# Interface substitutions in a minibinder against YPD1

The binder covered a mostly helical surface of the yeast phosphorelay intermediate protein YPD1, where a hydrophobic patch lay beside a stretch of glutamines and threonines, with charged residues at the edges. The 84-residue minibinder faced this surface with its second and third helices. All structures and binding outcomes described here came from computation, not from experiment.

Target sequence: MSTIPSEIINWTILNEIISMDDDDSDFSKGLIIQFIDQAQTTFAQMQRQLDGEKNLTELDNLGHFLKGSSAALGLQRIAWVCERIQNLGRKMEHFFPNKTELVNTLSDKSIINGINIDEDDEEIKIQVDDKDENSIYLILIAKALNQSRLEFKLARIELSKYYNTNL

Starting binder sequence: MSERAKELLEELEDLLRYLKYLLKKSSNEKSRKKIRIWIKLVEKMIRVLKNSDNSERIIRLVAILLKVLIFMVVLEEREEREDR

The two are predicted to dock like this:
Amino acid sequence: MSTIPSEIINWTILNEIISMDDDDSDFSKGLIIQFIDQAQTTFAQMQRQLDGEKNLTELDNLGHFLKGSSAALGLQRIAWVCERIQNLGRKMEHFFPNKTELVNTLSDKSIINGINIDEDDEEIKIQVDDKDENSIYLILIAKALNQSRLEFKLARIELSKYYNTNL
Amino acid sequence: MSERAKELLEELEDLLRYLKYLLKKSSNEKSRKKIRIWIKLVEKMIRVLKNSDNSERIIRLVAILLKVLIFMVVLEEREEREDR
């Protein structure tokens, strides 16, 4: 398992996209707004899977799509968590770090001051079932999805500051 | 213009035609707003390829962004099916 990046935004990547804004200042912001919508839709679809069909292949696919989009925009912590979801859906990983452990990796921990880091969490109702091999991967994906919600909130805070608007 | 840039431009122009077709067919205002934004983004990427020196860096960046937009379109089409 690779180490989660400590920076929420890879500014080398995002600045290249922003450089395309020269005389059209809405290009990079438009991409970010579309990504925010994609992420919210993807989280809802992942949650529906966890609450219903529990299809690990579908969760893998959803993780793959959001990983690609987030990595392309330099949202590297979100991309890292999506890669974990993809690998858990494939049963290639057997662990996911606790939220406290991941928050401690942030290069600037002051971003969480005054934030309830559990606010967007969904209750994990799936229980370990020795007769269902999938249950542990689904529990780990549910933990990772909650982490994705936090990382998404943190990315939106930084992007909102940069663009000087409520994203 | 390099061969890779020409291929990428063709892919962008194909996506642009498809998005305009989707806009013509769509009656859902929420979807129409998204498609209009996507059209503007594709049009910008086309202008960048036509007006730049087509450095390897710019070609790679546009190729990545094209893939991102395709993912967004695929996700929207799947969401519409599930809402039926």
């Amino acid at each position: 398992m690779s180490t989660i990046p400590s920076e929420i935004i890879n500014w080398t990547i995002l600045n290249e996209i922003i450089s395309m804004d020269d005389d059209d200042s809405d290009f990079s912001k438009g991409l970010i707004i579309q990504f925010i919508d994609q992420a919210q839709t993807t989280f809802a679809q992942m949650q529906r899977q966890l609450d219903g069909e529990k299809n690990l292949t579908e969760l893998d696919n959803l993780g793959h799509f959001l990983k690609g989009s987030s990595a392309a925009l330099g949202l590297q912590r979100i991309a890292w968590v999506c890669e974990r979801i993809q690998n858990l859906g494939r049963k290639m990983e057997h662990f996911f770090p606790n939220k406290t452990e991941l928050v401690n990796t942030l290069s600037d921990k002051s971003i969480i001051n005054g934030i309830n880091i559990d606010e967007d969490d969904e209750e994990i109702k799936i229980q370990v079932d020795d007769k269902d091999e999938n249950s542990i991967y689904l529990i780990l994906i549910a933990k990772a999805l909650n982490q994705s919600r936090l990382e998404f909130k943190l990315a939106r805070i930084e992007l909102s500051k940069y663009y000087n608007t409520n994203l | 213009m390099s061969e890779r840039a020409k291929e990428l431009l063709e892919e962008l122009e194909d996506l642009l035609r498809y998005l305009k077709y989707l806009l013509k067919k769509s009656s859902n205002e929420k979807s129409r707003k998204k498609i209009r934004i996507w059209i503007k983004l594709v049009e910008k990427m086309i202008r960048v390829l036509k007006n730049s020196d087509n450095s390897e860096r710019i070609i790679r960046l546009v190729a990545i962004l094209l893939k991102v937009l395709i993912f967004m379109v695929v996700l929207e089409e799947r969401e519409e099916r599930e809402d039926r």

Every substitution was made in the binder. Each mutant was built from, and compared with, the current lead, which was initially the starting design.

## Arg57Asn + Glu79Arg

In helix 3, Arg57 formed a salt bridge with target Glu16. Glu79 touched target Thr41, hydrogen-bonded to target Gln45 and paired with target Arg48. Predicted binding was greatly reduced, and the mutant was discarded.

Asn57 only grazed target Glu16, although binder Arg60 took over the salt bridge. Arg79 bonded to target Asp37 and Thr41, leaving target Gln45 and Arg48. Repulsion between the arginines may have contributed, but neither substitution was tested alone.

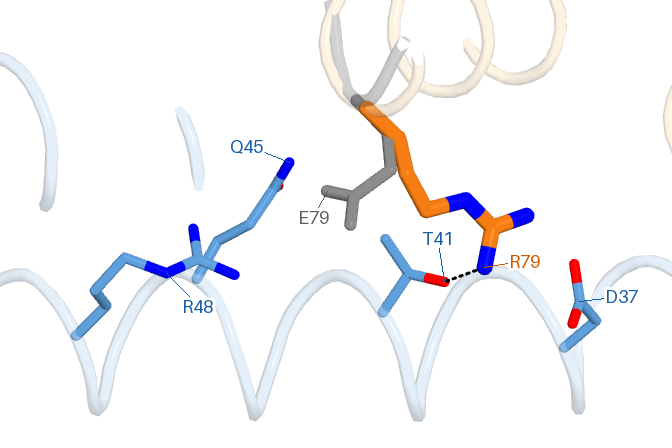
Glu79Arg is shown with target Asp37, Thr41, Gln45 and Arg48, with the old side chain in gray, the new one in orange and target residues in blue. Throughout, dashed lines are the polar contacts of just the one model drawn; a bond that most other predictions lack is treated as absent in the text.

## Glu79Leu

Leucine replaced the glutamate that contacted target Thr41, Gln45 and Arg48. Predicted binding was essentially unchanged, so the starting design remained the current lead.

Leu79 rested against target Thr41 and Gln45, and the salt bridges from binder positions 79 and 82 to target Arg48 disappeared. Nonpolar contact, with small adjustments along helix 3, apparently offset the lost charge pairing.

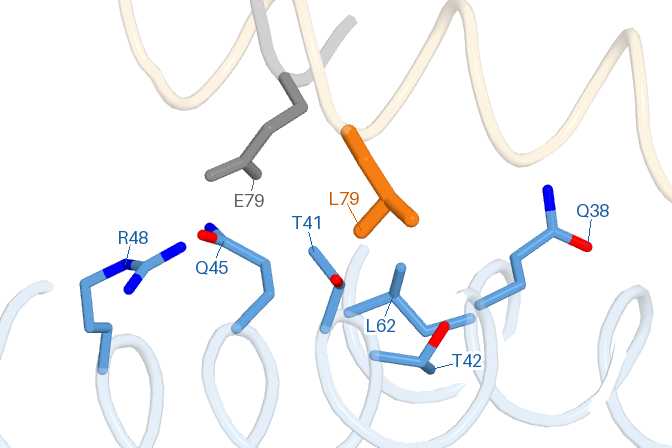
Glu79Leu is shown with target Gln38, Thr41, Thr42, Gln45, Arg48 and Leu62.

## Lys34His + Trp38Tyr

In helix 2, Lys34 made a salt bridge with target Asp37, while Trp38 lay against target Gln34 and hydrogen-bonded to it. The mutant was predicted to bind more weakly and was not kept.

His34 made only a hydrogen bond to target Asp37. Tyr38 still touched target Gln34 but directed its hydrogen bond to target Gln38. Since histidine is mostly neutral, the lost charge pair was a plausible, though untested, cause.

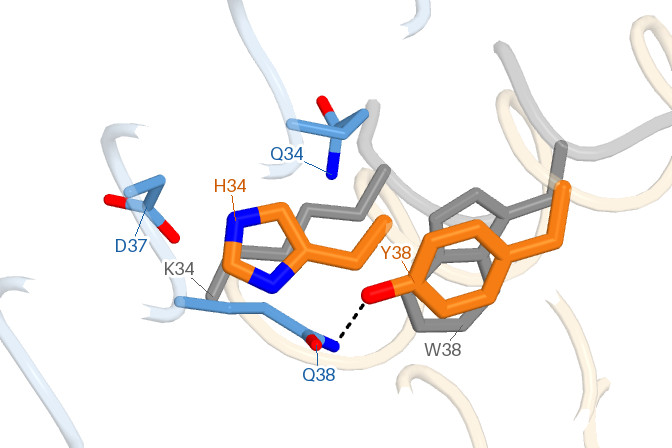
Lys34His + Trp38Tyr is shown with target Gln34, Asp37 and Gln38.

## Arg57Tyr + Arg78Gln

These arginines, near opposite ends of helix 3, paired with target Glu16 and Glu58, respectively. Replacing both was predicted to weaken binding sharply, and the current lead stood.

The mutant could not be placed reliably on the target, so its contacts were unknown. Removing positive charge opposite acidic residues may have mattered, but no dependable structure supported that inference.

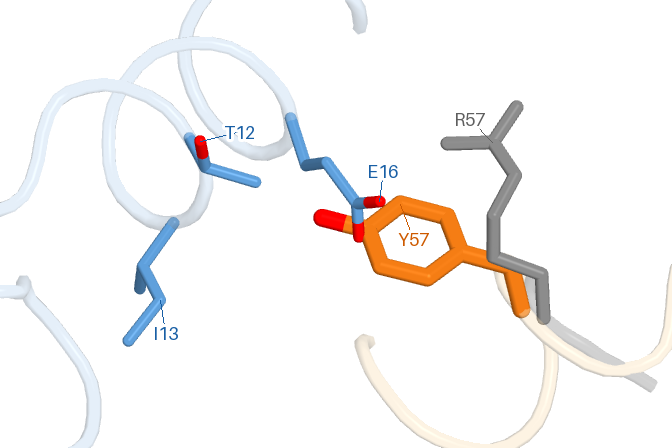
Arg57Tyr is shown near target Thr12, Ile13 and Glu16, with the mutant overlaid on the pose of the current lead.

## Arg57Asn + Val62Lys

Arg57 paired with target Glu16, and Val62, also in helix 3, lay just within reach of target Met20. This mutant was predicted to bind far more weakly and was dropped.

Again, the model gave no trustworthy binding arrangement. Lysine beside a hydrophobic patch could be costly to desolvate, but its effect could not be separated from that of Arg57Asn.

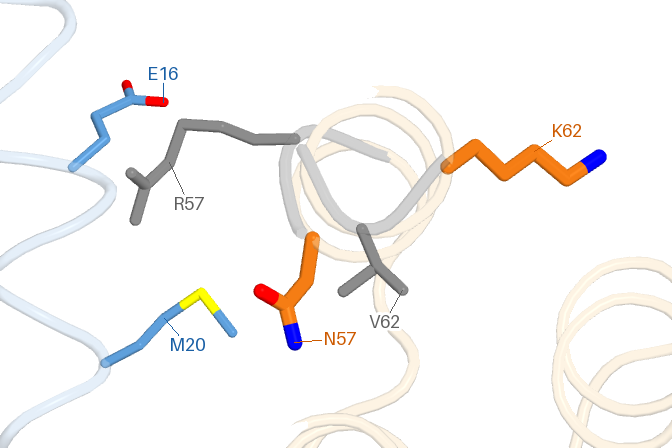
Arg57Asn + Val62Lys is shown near target Glu16 and Met20, with the mutant superimposed on the pose of the current lead.

## Leu75Phe

Leu75, in helix 3, sat against target Gln38 and Thr41. With phenylalanine there, predicted binding was reduced, and leucine was retained.

The ring kept contact with target Thr41 and reached target Phe65, but left target Gln38. Binder Glu82 also lost its salt bridge with target Arg48. In this background, the aromatic contact seemingly did not repay those losses.

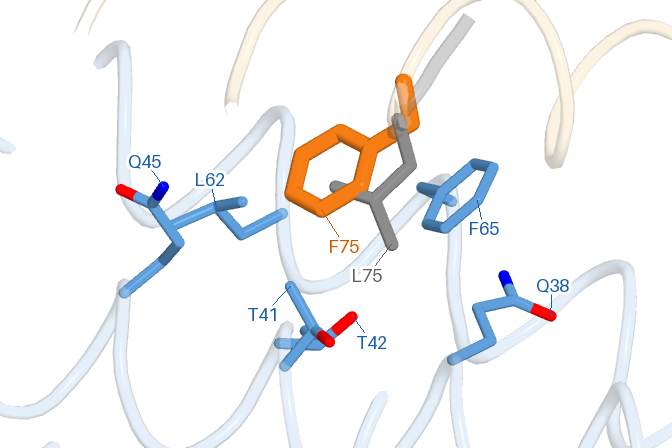
Leu75Phe is shown with target Gln38, Thr41, Thr42, Gln45, Leu62 and Phe65.

## Arg47His + Val74Leu + Leu75Phe + Arg78Ile

Arg47 in helix 2 and Val74 in helix 3 made marginal contact with target Asp24 and Phe65, respectively. Leu75 touched target Gln38 and Thr41, and Arg78 paired with target Glu58. The combination was predicted to weaken binding greatly and was set aside.

Phe75 spread across target Thr41, Thr42, Gln45 and Phe65, while the other new residues made no persistent contact. The salt bridges to target Glu58 and Arg48 were all lost, which may have loosened this end of the helix.

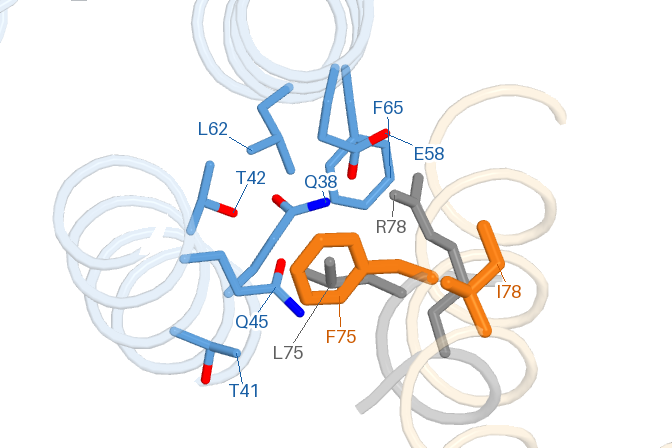
Leu75Phe and Arg78Ile are shown with target Gln38, Thr41, Thr42, Gln45, Glu58, Leu62 and Phe65.

## Leu41Ser + Lys44Tyr + Phe71Ala + Glu76Asn

In helix 2, Leu41 contacted target Phe27 and Leu31, while Lys44 touched target Phe27 and hydrogen-bonded to the backbone of target Met20. In helix 3, Phe71 met target Phe65, and Glu76 lay close to the like-charged target Asp37. Predicted binding was improved, and this mutant became the current lead.

Tyr44 lay against target Met20 and Phe27 and hydrogen-bonded to the target backbone at Met20 and Asp22. Ser41 only brushed the former partners of leucine, Ala71 still reached target Phe65, and Asn76 had no lasting contact. The fuller engagement at position 44 and the relief of repulsion at position 76 were both plausible contributors, but neither was isolated.

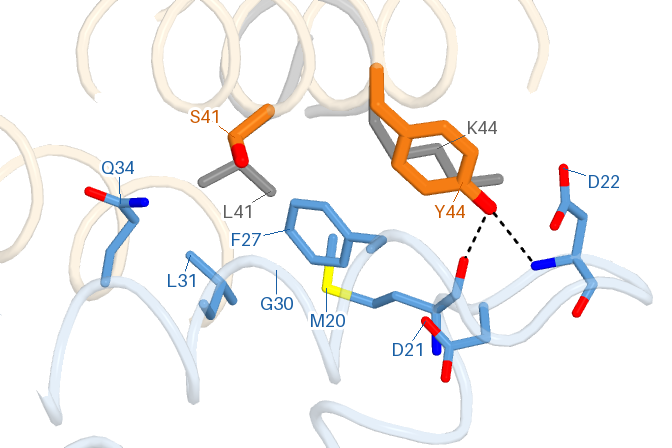
Lys44Tyr and Leu41Ser are shown with target Met20, Asp21, Asp22, Phe27, Gly30, Leu31 and Gln34.

## Tyr21Arg + Tyr44His

Tyr21, in helix 1, made no consistent contact with the target, whereas Tyr44 engaged target Met20, Asp22 and Phe27. The mutant was predicted to bind more tightly, and both substitutions were carried forward.

His44 kept the hydrogen bond to the backbone of target Met20 and rested against target Asp22 and Phe27. Arg21 found no stable partner. The contacts did not clearly explain the gain, although added positive charge might have suited this largely acidic site.

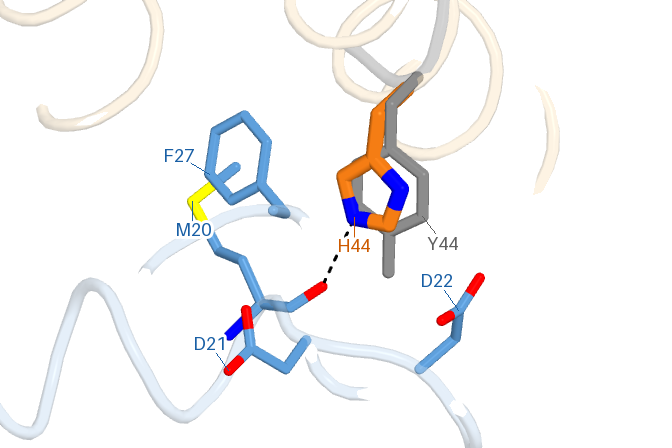
Tyr44His is shown with target Met20, Asp21, Asp22 and Phe27.

## Trp38Arg

Trp38 in helix 2 leaned on target Gln34 and hydrogen-bonded to it. Arginine at this position was predicted to strengthen binding, and the mutant became the current lead.

Arg38 itself only skimmed target Gln34 and Asp37. Elsewhere, binder Ser41 gained a hydrogen bond to target Gln34, binder Arg57 a salt bridge with target Glu16, and binder Leu65 contact with target Met20, while binder Ile64 left target Ala72. The benefit may have come from this resettling and from positive charge near target Asp37.

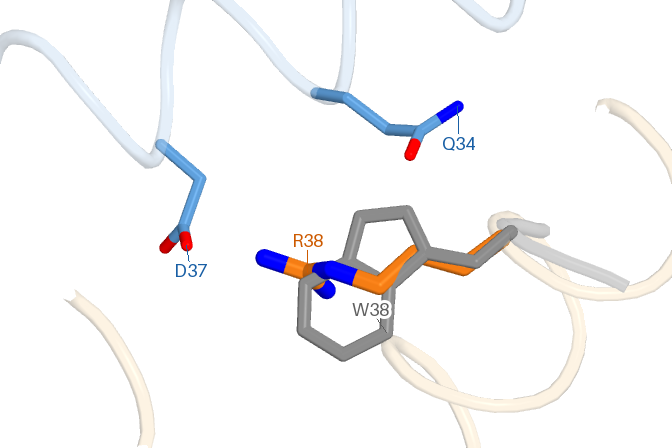
Trp38Arg is shown with target Gln34 and Asp37.

## Arg38Gln + Leu75Phe

Arg38 lay at the fringe of target Gln34 and Asp37, and Leu75 contacted target Gln38 and Thr41. The pair left predicted binding about unchanged and was not adopted.

Gln38 of the binder grazed target Gln34, and Phe75 covered target Thr41, Thr42, Leu62 and Phe65. Binder Arg47 gained a salt bridge with target Asp22. Compared with Leu75Phe alone, this suggested that the cost of phenylalanine depended on its surroundings or could be offset.

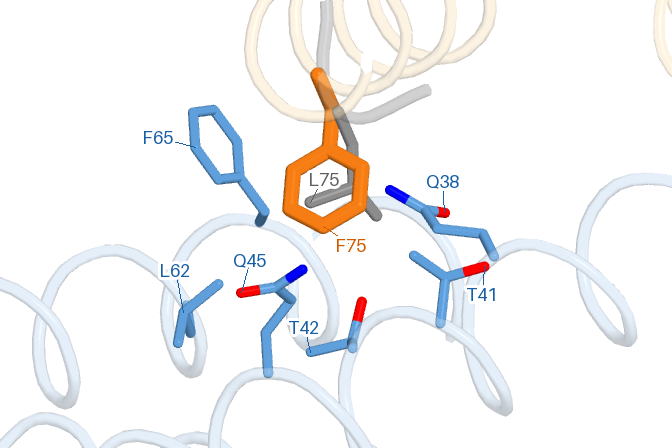
Leu75Phe is shown among target Gln38, Thr41, Thr42, Gln45, Leu62 and Phe65.

## Arg57Ser + Leu75Phe + Arg78Lys + Glu79Leu

Along helix 3, Arg57, Arg78 and Glu79 formed salt bridges with target Glu16, Glu58 and Arg48, respectively, and Leu75 touched target Gln38 and Thr41. Predicted binding was roughly unchanged, and the current lead was kept.

Ser57 and Lys78 made no sustained contact. Phe75 lay against target Gln38, Thr41, Leu62 and Phe65, Leu79 met target Gln45, and binder Asn76 gained a hydrogen bond to target Gln38. These contacts may have compensated for the missing salt bridges, which were evidently not indispensable here.

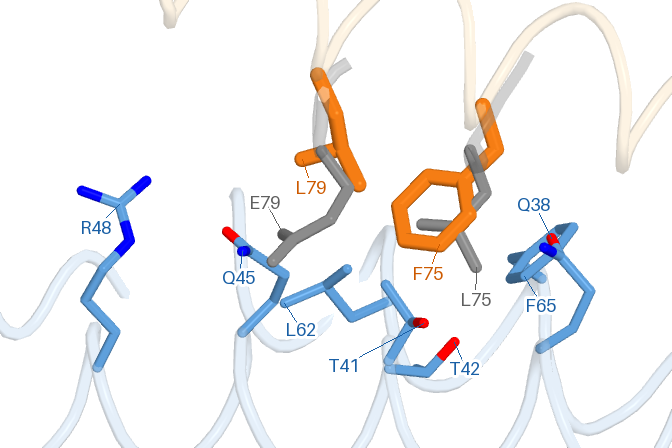
Leu75Phe and Glu79Leu are shown with target Gln38, Thr41, Thr42, Gln45, Arg48, Leu62 and Phe65.

## Leu65Pro

Leu65, within helix 3, nestled among target Ile17, Met20, Phe27 and Leu31. The proline mutant was predicted to bind much more weakly and was rejected.

Pro65 reached only target Phe27 and Leu31. Proline lacks the amide hydrogen needed for helical hydrogen bonding, so it probably strained the helix as well as covering less of the hydrophobic patch.

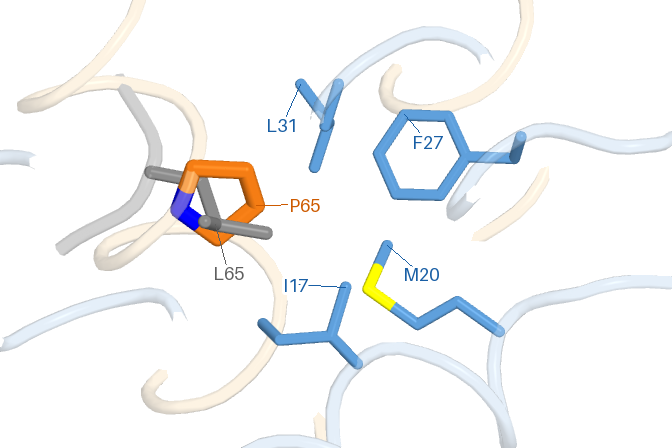
Leu65Pro is shown with target Ile17, Met20, Phe27 and Leu31.

## Ser41Tyr + Val68Gln

Ser41 in helix 2 hydrogen-bonded to target Gln34, and Val68 in helix 3 sat against target Ser69. Together, the substitutions were predicted to weaken binding, and neither was kept.

Tyr41 contacted target Phe27, Gly30, Leu31 and Gln34, and Gln68 contacted target Gly68 and Ser69. Both hydrogen-bonded to the target backbone. However, binder Lys34, Ile37 and His44 lost close contact with target Asp37, Gln34 and Asp22, respectively, suggesting that the added bulk displaced helix 2.

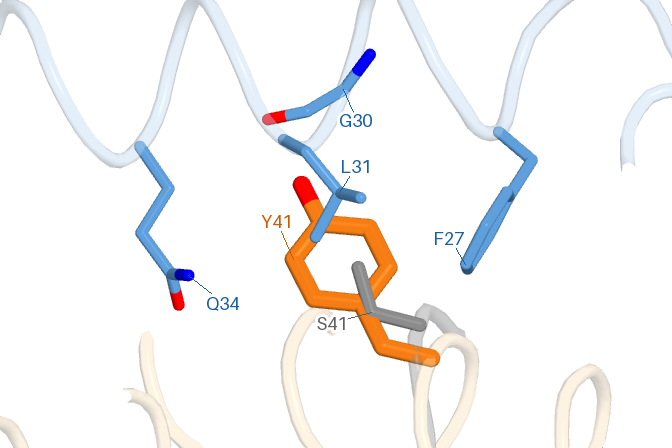
Ser41Tyr is shown with target Phe27, Gly30, Leu31 and Gln34.

## Arg38Lys + Met45Tyr + Arg78Tyr + Glu79Gln

In helix 2, Arg38 skimmed target Gln34 and Asp37, and Met45 touched target Phe27. In helix 3, Arg78 paired with target Glu58, and Glu79 engaged target Thr41, Gln45 and Arg48. Predicted binding was strongly reduced, leaving the current lead in place.

Lys38 remained peripheral, Tyr45 met target Phe27, and Tyr78 moved to target Gln45. Gln79 held target Arg48 by a hydrogen bond instead of a salt bridge. Binder Leu65 lost contact with target Phe27, so crowding by Tyr45 may have compounded the loss of charge pairs.

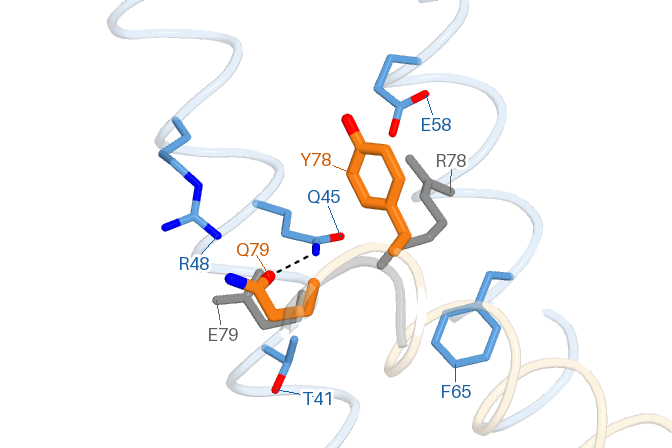
Glu79Gln and Arg78Tyr are shown with target Thr41, Gln45, Arg48, Glu58 and Phe65.

## Tyr21Arg + Trp38Arg + Leu41Ser + Lys44His + Phe71Ala + Glu76Asn

The best design overall carried these six substitutions. It was predicted to bind far more tightly than the starting design, and its interface was modelled with confidence.

Final binder sequence: MSERAKELLEELEDLLRYLKRLLKKSSNEKSRKKIRIRIKSVEHMIRVLKNSDNSERIIRLVAILLKVLIAMVVLNEREEREDR

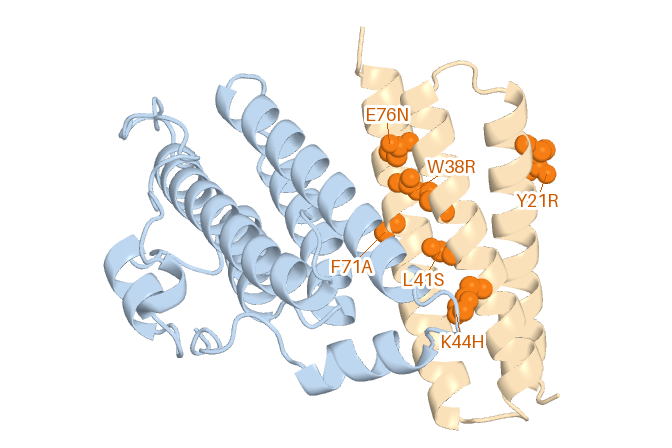
The final complex is shown with the target in pale blue, the binder in pale orange and the side chains that differ from the start as orange spheres.

The predictions favored a nonpolar center, with binder Met45, Val48, Leu61 and Leu65 covering target Ile17, Met20, Phe27 and Leu31. Binder Val68, Ala71, Met72 and Leu75 extended this surface along helix 3. On helix 2, the favored combination was positive charge at positions 34 and 38 near target Asp37, a small polar residue at 41 beside target Gln34, and histidine at 44 bonding to the backbone of target Met20. It also included a neutral residue at binder position 76, although this, like the choices at 41, 44 and 71, was tested only alongside other substitutions.

At the edges, binder Arg57 and Arg78 complemented target Glu16 and Glu58, and binder Glu79 and Glu82 complemented target Arg48. Losing such pairs was tolerated only in mutants that placed leucine at binder position 79. The predictions gave no advantage to phenylalanine at binder position 75, and they disfavored proline at 65 and combinations that reversed the charge at 79, put lysine at 62 or enlarged both 41 and 68.